# Side chains at an antibody interface with a DUF1326 protein

Our target is a DUF1326 domain-containing protein from *Mesorhizobium*: MVSAIALAAFLSAPAAAHQAPKGWQYDSSCCSGMDCYQAPTTDVKETKYGYQLSTGELIPYSDSRIKRSGDEFFHECKPGGDANSQHSFCLYVPDHDM

Our starting antibody Fv, numbered sequentially along each chain, with H: and L: marking its heavy and light residues: VH: EVQLQQSGAELVRPGASVKLSCTASGFTIIIYEMHWVKQRPEQGLEWIGRIYALSGNIRYAPKFQDKATITADTSSNTAYLQLSSLTSEDTAVYYCTRYDYSNFRLEDYWGQGTTLTVSS VL: DIQMTQTTSSLSASLGDRVTISCRASQDIYKTLNWYQQKPDGTVKLLIYYASKLQSGVPSRFSGSGSGTDYSLTISNLEQEDIATYFCQQDYILPFTFGGGTKVEIK

In silico complex, binder last:
């Protein structure tokens, strides 16, 4: 009974909401619905002052919205989960880009 | 102290061009969005466009794409709005703003406005 | 473009009244809505951002609420200095758009 529950928890991932494609969970402060998604590598540019998103938004390197990515990809969390949204809740950055 | 000081009132003839300025103090414009807004008494507030000076990325509202040119000079810490082929419809107050959504907090500052009058 | 509608263009209220100003978006804007105050001298200040977050230095008698397409600004205890025109504005997608404004006067 306890072993079966433990195996089920190991094998069963939550529904897609709040979960990255690679299986780790987005922080609840960043995602209140379908706000977060894996960004194409070309959508985030490192500049002298911060990460610049495809909308032009600049997120300074010291910004508290920057989080460690659980995988090798950038993830964006935006209102409506729409890449065209003009401001961000969070930006998840891979370790090698931090 | 963050401040946006706009250039003085302008009286111009139809068909001319004008260049309005917005000089920032208390911050450098290079890493901030600088926006322009038009206000007419009966037409309300209209967003014209914005510039990120660092990248040179500029966006205009479709209505203003052929009317407005937004530029920035980081050495003088000044944003500019140029309006071309002026008509009476361009008579308005023009505001510059700094739009900054860092740390999930909006820090928004408005200049005092510049009155443009287009008169024959 | 996202249309922002403030159906009440002006209202009169007494000092101390609770005043509520409404704003409707033509589509879901996911709470990306700001409230601005414009004083009679033309001075513009941000009051509320992200539908309900109070800007630093703004009196606590101001509050915002709403989600989806329907939003409101409330002044819980109207003061003389609150005589102004109030605009909603969406910052979800470009172009940013404003409501037509609601002028608040003391009767």
């Amino acid at each position: 009974m306890v072993s079966a529950i433990a195996l089920a928890a190991f094998l069963s991932a939550p529904a897609a909401a709040h979960q990255a494609p690679k299986g780790w969970q987005y922080d609840s402060s960043c995602c209140s619905g379908m706000d977060c998604y894996q960004a194409p590598t070309t959508d985030v540019k490192e500049t002298k002052y911060g990460y610049q998103l495809s909308t032009g938004e600049l997120i300074p390197y010291s910004d508290s919205r920057i989080k460690r990515s659980g995988d090798e990809f950038f993830h964006e969390c935006k209102p409506g989960g729409d890449a065209n949204s003009q401001h961000s809740f969070c930006l998840y950055v891979p370790d090698h880009d931090m | 102290e963050v401040q946006l000081q706009q250039s003085g009132a302008e009286l111009v003839r139809p068909g001319a061009s004008v260049k309005l300025s917005c000089t920032a103090s208390g911050f450098t414009i290079i890493i901030y969005e600088m926006h322009w807004v038009k206000q007419r008494p009966e037409q309300g507030l209209e967003w014209i466009g914005r510039i990120y000076a660092l990248s040179g990325n500029i966006r205009y509202a479709p209505k203003f794409q052929d009317k407005a040119t937004i530029t920035a000079d980081t050495s003088s810490n000044t944003a500019y709005l140029q309006l071309s082929s002026l008509t009476s419809e361009d008579t308005a107050v023009y505001y510059c703003t700094r739009y900054d959504y860092s740390n999930f907090r909006l820090e928004d500052y408005w200049g005092q406005g510049t009155t443009l009058t287009v008169s024959s | 473009d996202i249309q922002m509608t403030q159906t009440t263009s002006s209202l009169s209220a007494s000092l101390g009244d609770r005043v509520t100003i409404s704003c409707r978006a033509s589509q879901d804007i996911y709470k990306t809505l700001n409230w601005y105050q414009q004083k009679p001298d033309g001075t513009v200040k941000l009051l509320i951002y992200y539908a309900s977050k109070l800007q630093s230095g703004v009196p606590s008698r101001f509050s915002g609420s709403g989600s989806g397409t329907d939003y409101s600004l409330t002044i819980s205890n109207l003061e003389q200095e609150d005589i102004a025109t109030y605009f909603c504005q969406q910052d979800y997608i470009l172009p940013f758009t404003f409501g037509g404004g609601t002028k608040v006067e003391i009767k």

Every structure and binding effect here is a computed prediction, and none has been checked by experiment.

## Target loops and the strand facing CDR-H2

We begin with H:Y101N/L:Y30L. H:Y101 rests against target H87 and hydrogen-bonds through its backbone to R65, while L:Y30 covers target P79 and G80. The variant ranks far lower, so the starting design remains our template. It cannot be placed reliably on the target, and we can only suspect that losing one or both rings removes important packing.

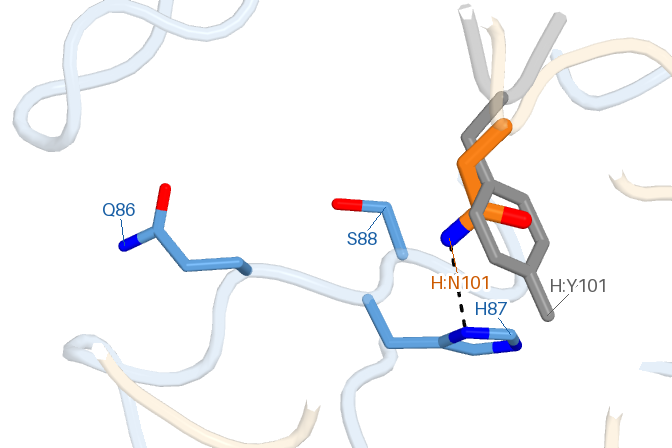
H:Y101N, with the old side chain gray, the new one orange, and target Q86, H87 and S88 blue. Only one of the repeated predictions is pictured each time, with dashes for its possible hydrogen bonds; only those that persist from model to model count as bonds in the text.

Now take H:Y52V/L:D91Y. H:Y52 lies against target G56 and E57, hydrogen-bonding to the E57 backbone, and L:D91 grazes target Q86 and H87. This pair outperforms the template in silico and replaces it. The valine only brushes target G56 and L58, while the new tyrosine meets H87. Either relief of crowding or added aromatic packing could be responsible.

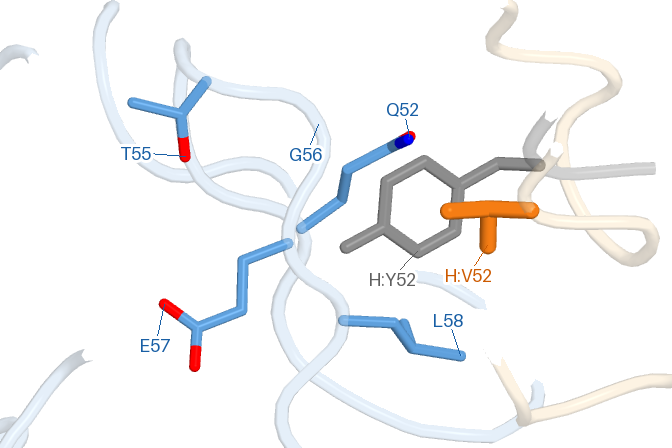
H:Y52V beside target G56, E57 and L58.

H:N57R lengthens a residue that skims target Q52, T55 and G56. The predicted effect is negative, and we keep asparagine. Arginine hydrogen-bonds to the backbone of target L53 and S54, but H:S55 loses its bond to target Q52. Perhaps the new bonds cannot repay the cost of confining a flexible, charged side chain.

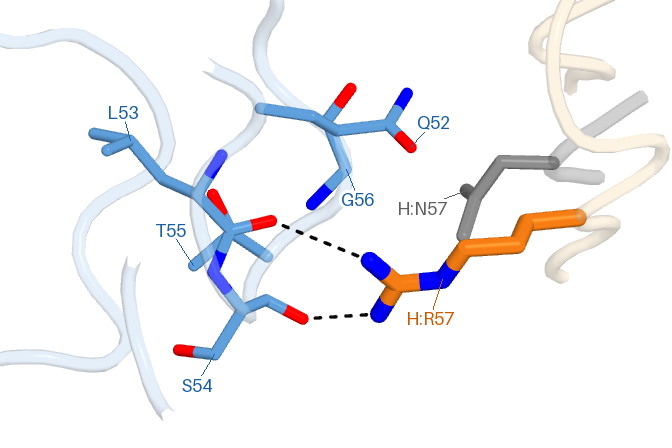
H:N57R near target Q52, L53 and S54.

In H:L54Y/H:S102G, we replace a leucine packed against target Y49 and L58 and a serine lightly touching D63 and R65. The variant underperforms in silico and is set aside. Tyrosine reaches target T47, K48 and Y49, bonding to the K48 backbone, and glycine grazes R65. H:F104 gains target F89, but H:N103 loses its backbone bond to target D63. The bulkier ring or a looser CDR-H3 may be at fault.

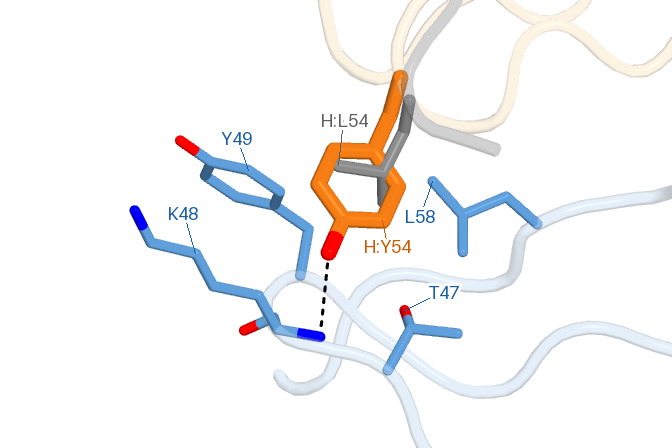
H:L54Y with target T47, K48 and Y49.

What about H:L54N alone, at that same contact with target Y49 and L58? Its rank is essentially unchanged, so leucine stays. Asparagine keeps both contacts and hydrogen-bonds to target T47, while H:S55 settles against target Q52. A polar residue of similar size apparently fits here too.

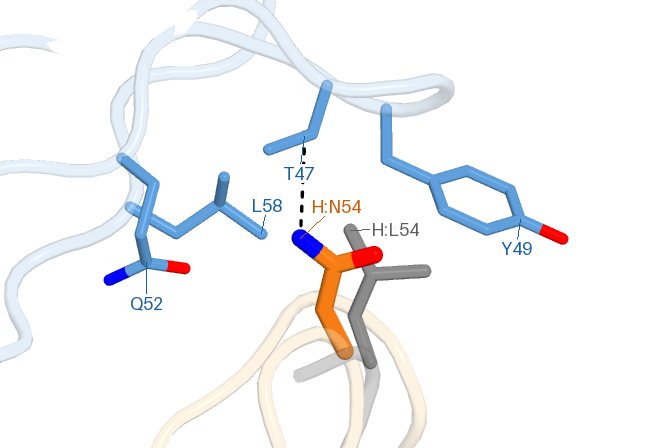
H:L54N among target T47, Y49 and L58.

H:E33Q neutralizes a CDR-H1 glutamate at the edge of target E57. This variant is predicted to bind more tightly and becomes the template. Glutamine itself only brushes target G56 and E57, although H:V52 now packs against G56 and L:I93 against N84, and H:S55 loses its bond to Q52. The likely benefit is less repulsion between acidic side chains.

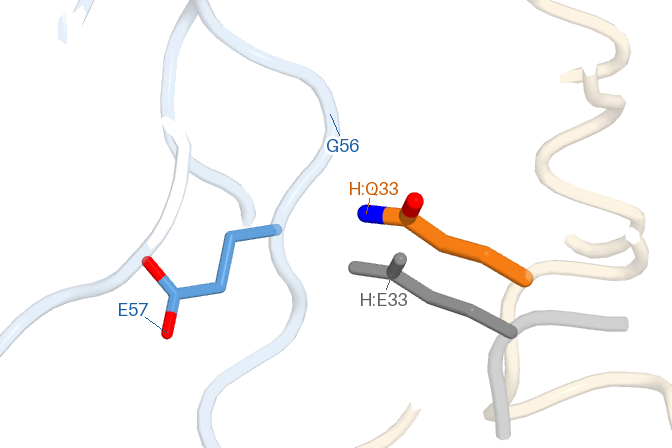
H:E33Q facing target G56 and E57.

## The light-chain contacts and target G56

L:I93V trims an isoleucine that leans on target N84. The predicted effect is neutral, and the template stands. Valine holds the same contact, and L:T32 picks up target H87, so the extra carbon seems dispensable.

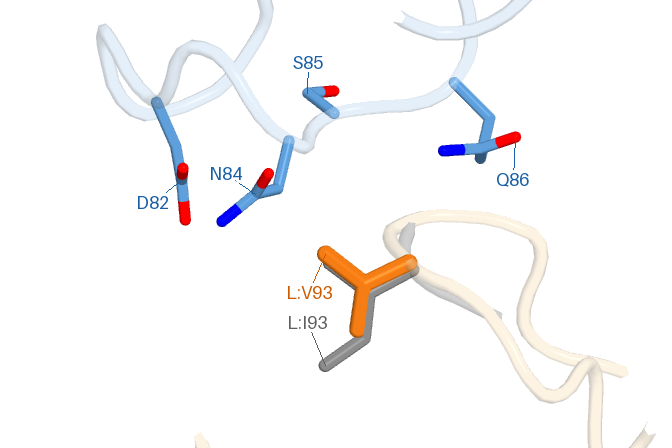
L:I93V near target D82, N84 and S85.

With H:V52R, we exchange the valine lying against target G56 for a long, positive side chain. It ranks far lower, and we retain valine. Arginine contacts target G56 and E57 and even bonds to the G56 backbone, so the contacts alone do not explain the drop. Recalling the original tyrosine, we might infer that bulk is costly here.

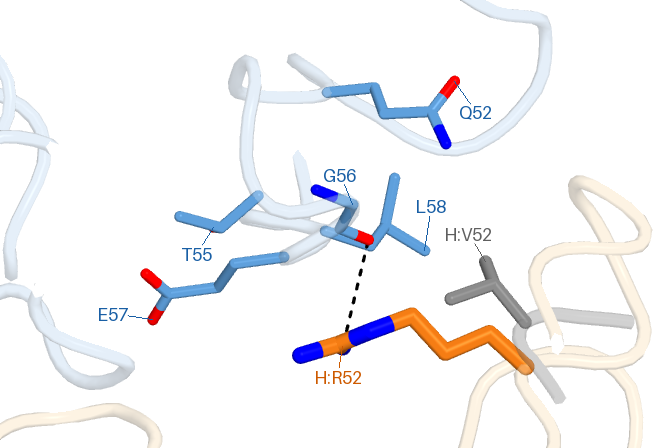
H:V52R alongside target G56 and E57.

L:Y30P replaces the ring covering target P79 and G80. It ranks about level with the template and is not adopted. Proline covers the same pair, though L:Y92 loses its hydrogen bond to target D82. This patch seems content with a nonaromatic surface.

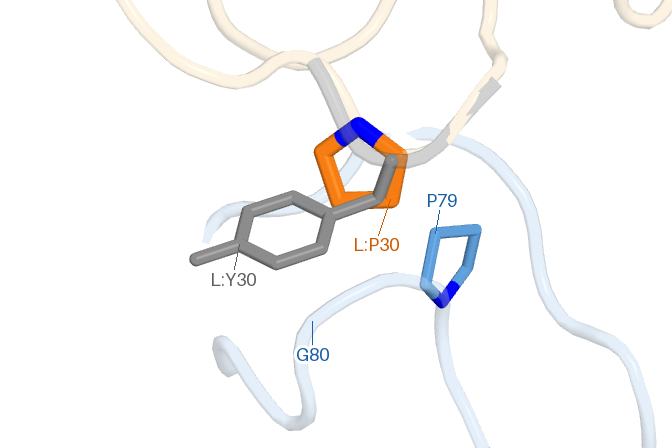
L:Y30P beside target P79 and G80.

Next comes H:Y101R/L:L94M. The tyrosine packs against target R65 and H87, with a backbone bond to R65, and the leucine touches target Q86. Binding is predicted to be much weaker, so both mutations are dropped. Methionine preserves the Q86 contact, but arginine scarcely reaches R65 or H87. Lost ring packing and repulsion from R65 are plausible causes. Both variants lacking H:Y101 fare very poorly, although neither isolates it.

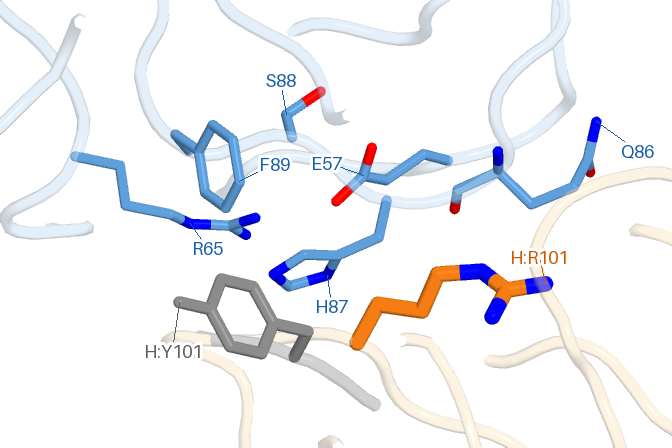
H:Y101R with target R65, H87 and F89.

L:Y92D/L:I93N changes neighbors in CDR-L3. The tyrosine lies on target P79 and S85, hydrogen-bonds to D82 and pairs backbones with Q86, while the isoleucine contacts N84. This variant underperforms in silico, leaving the template in place. Aspartate keeps the backbone pairing and bonds to target S85, asparagine bonds to D82, and L:T32 shifts from target P79 to H87. Polar bonds seem a poor substitute for the lost packing.

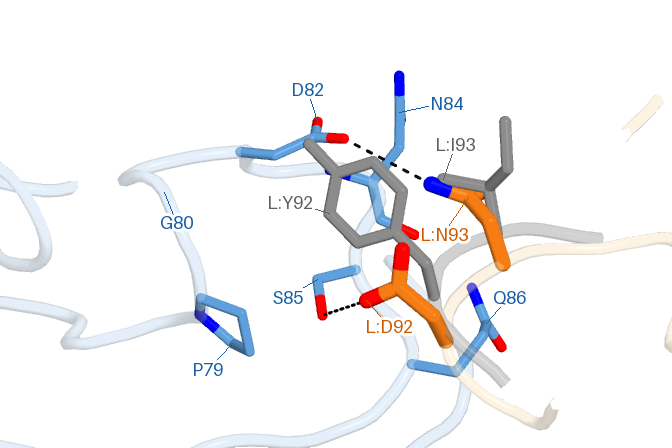
L:Y92D/L:I93N along target P79, D82, N84, S85 and Q86.

## CDR-H3 and the patches around target Y49 and H87

Consider H:D100G/H:N103D. H:D100 has no persistent target contact, whereas H:N103 hydrogen-bonds to target S64, including its backbone, and through its own backbone to D63. The predicted effect is positive, and we carry both mutations forward. Glycine makes no stable contact, and the new aspartate keeps those bonds despite the nearby negative charge of target D63. The contacts leave the gain unexplained, though altered loop geometry is one possibility.

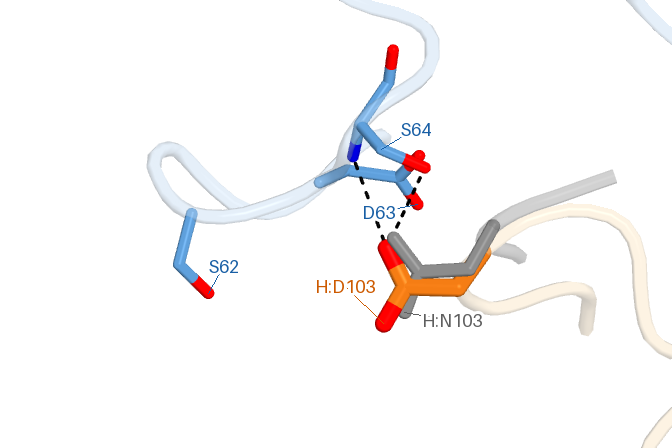
H:N103D next to target S62, D63 and S64.

H:S55A/H:F104N alters a serine grazing target Q52 and a phenylalanine resting on S64 and R65. Predicted binding hardly moves, and we keep the template. Alanine packs against target Q52, asparagine retains only R65, and H:L54 gains target L58. Either both changes are mild or their effects cancel.

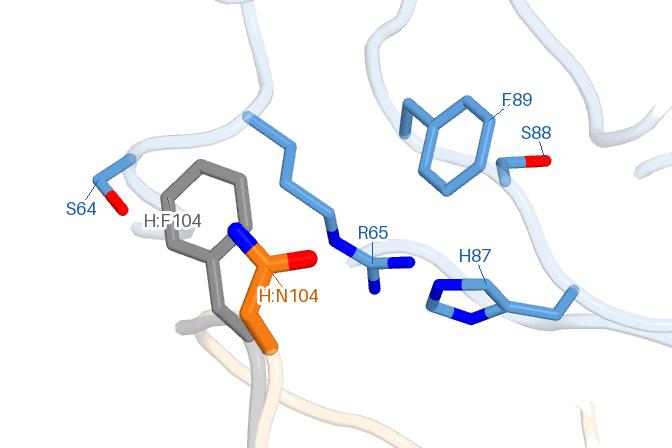
H:F104N near target S64 and R65.

In H:I30M/H:R50L, the original isoleucine contacts target Y49 and the arginine bonds to the T55 backbone. The pair is predicted to bind more weakly and is discarded. Methionine only skims Y49, and leucine has no lasting contact. Elsewhere, H:L54, H:S55 and L:Y92 gain contacts, while L:I93 loses target N84. Either the looser Y49 packing or leucine's inability to replace the hydrogen bond could explain the decline.

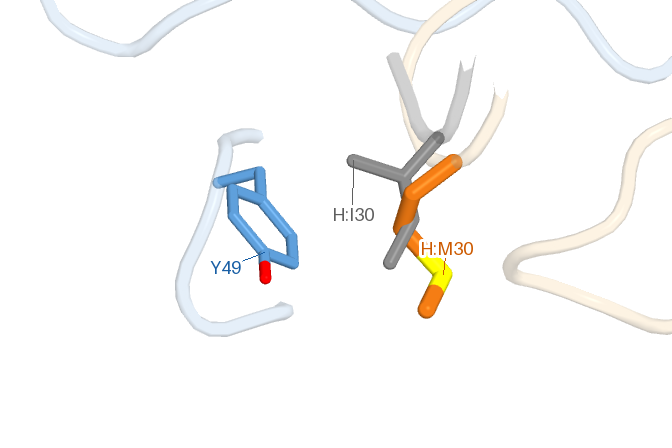
H:I30M beside target Y49.

H:I31L/H:F104N changes the isoleucine on target Y49 and L58, together with the ring on S64 and R65. We see a similar rank and adopt neither. Leucine keeps Y49 and asparagine keeps R65, which again suggests that the H:F104 ring is optional.

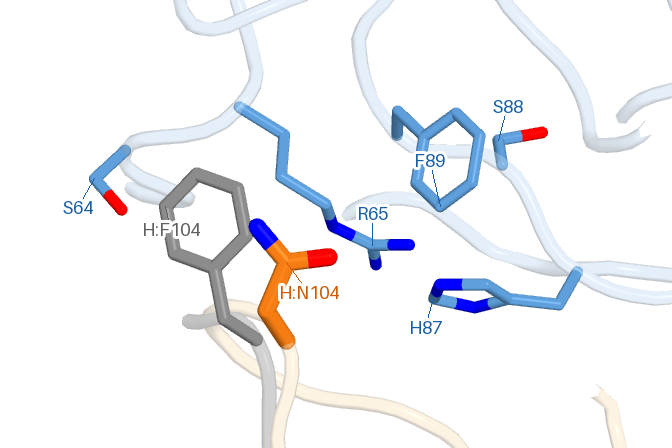
H:F104N with target S64, R65 and F89.

H:I31L/L:T32S pairs that mutation at target Y49 and L58 with shortening a threonine that touches target P79. The predicted effect is negligible, so the template holds. This time leucine keeps both partners, while serine only brushes target P79 and H87. L:Y50 gains H87, and H:Q33 loses a bond it had acquired to the target G56 backbone. These conservative swaps appear tolerable.

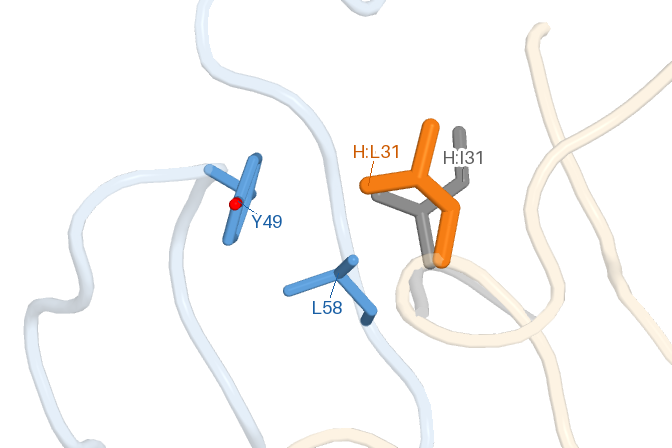
H:I31L against target Y49 and L58.

H:I30L moves the branch point of another side chain touching target Y49. It performs comparably in silico, and isoleucine stays. Leucine preserves the contact, suggesting that either branched shape suits this aromatic surface.

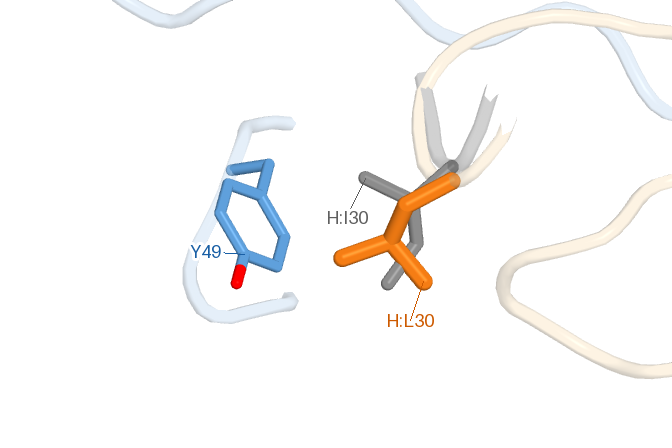
H:I30L facing target Y49.

L:Y91D restores the starting aspartate in place of the tyrosine on target H87. The rank is about the same, and we keep tyrosine. Aspartate merely grazes target Q86, and H:Q33 loses its bond to target G56. This points to H:Y52V as the likelier source of the earlier paired gain, although the background has since changed.

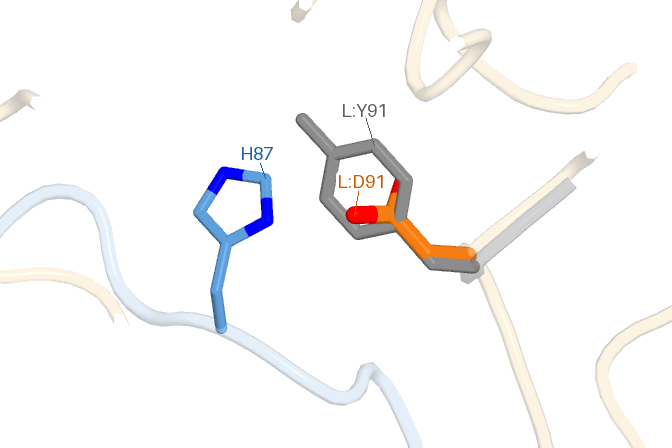
L:Y91D next to target H87.

## The whole interface

Our best design carries H:E33Q/H:Y52V/H:D100G/H:N103D/L:D91Y. It ranks far higher than the start, with a confidently modeled interface.

Here is its sequence: VH: EVQLQQSGAELVRPGASVKLSCTASGFTIIIYQMHWVKQRPEQGLEWIGRIVALSGNIRYAPKFQDKATITADTSSNTAYLQLSSLTSEDTAVYYCTRYGYSDFRLEDYWGQGTTLTVSS VL: DIQMTQTTSSLSASLGDRVTISCRASQDIYKTLNWYQQKPDGTVKLLIYYASKLQSGVPSRFSGSGSGTDYSLTISNLEQEDIATYFCQQYYILPFTFGGGTKVEIK

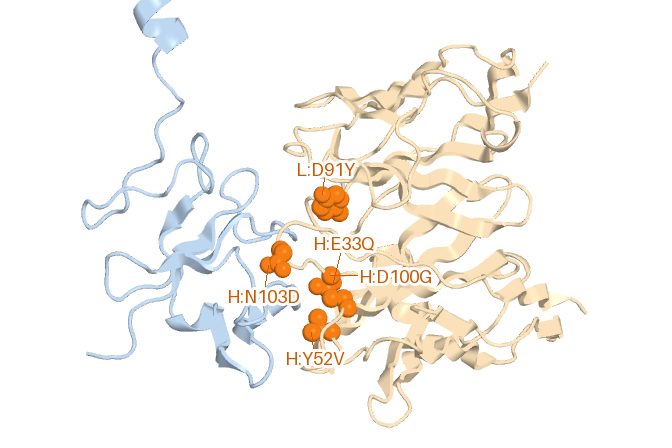
The final complex, with the target pale blue, the binder pale orange, and side chains that differ from the start as orange spheres.

So what does this target want? Along the target's T55 to E57, the predictions favor neutral H:Q33 and compact H:V52, with H:R50 probably worth keeping for its bond to the T55 backbone. Around target Y49, branched hydrophobic residues suit H:30 and H:31, and H:54 accepts leucine or asparagine.

On the target's loops, the evidence comes mostly from paired mutations. It favors aromatic H:Y101 against H87, L:Y92 across P79 and S85, and a small branched hydrophobe at L:93 against N84. It also favors H:G100 together with H:D103, which bonds to target D63 and S64. There appears to be more freedom at H:104, L:30 and L:91.

The predictions argue against an acid at H:33, against arginine at H:52 or H:57, and against trading the packing of H:Y101 or L:Y92 for polar side chains. Against this target, an extra modeled hydrogen bond is not enough to make a design rank higher.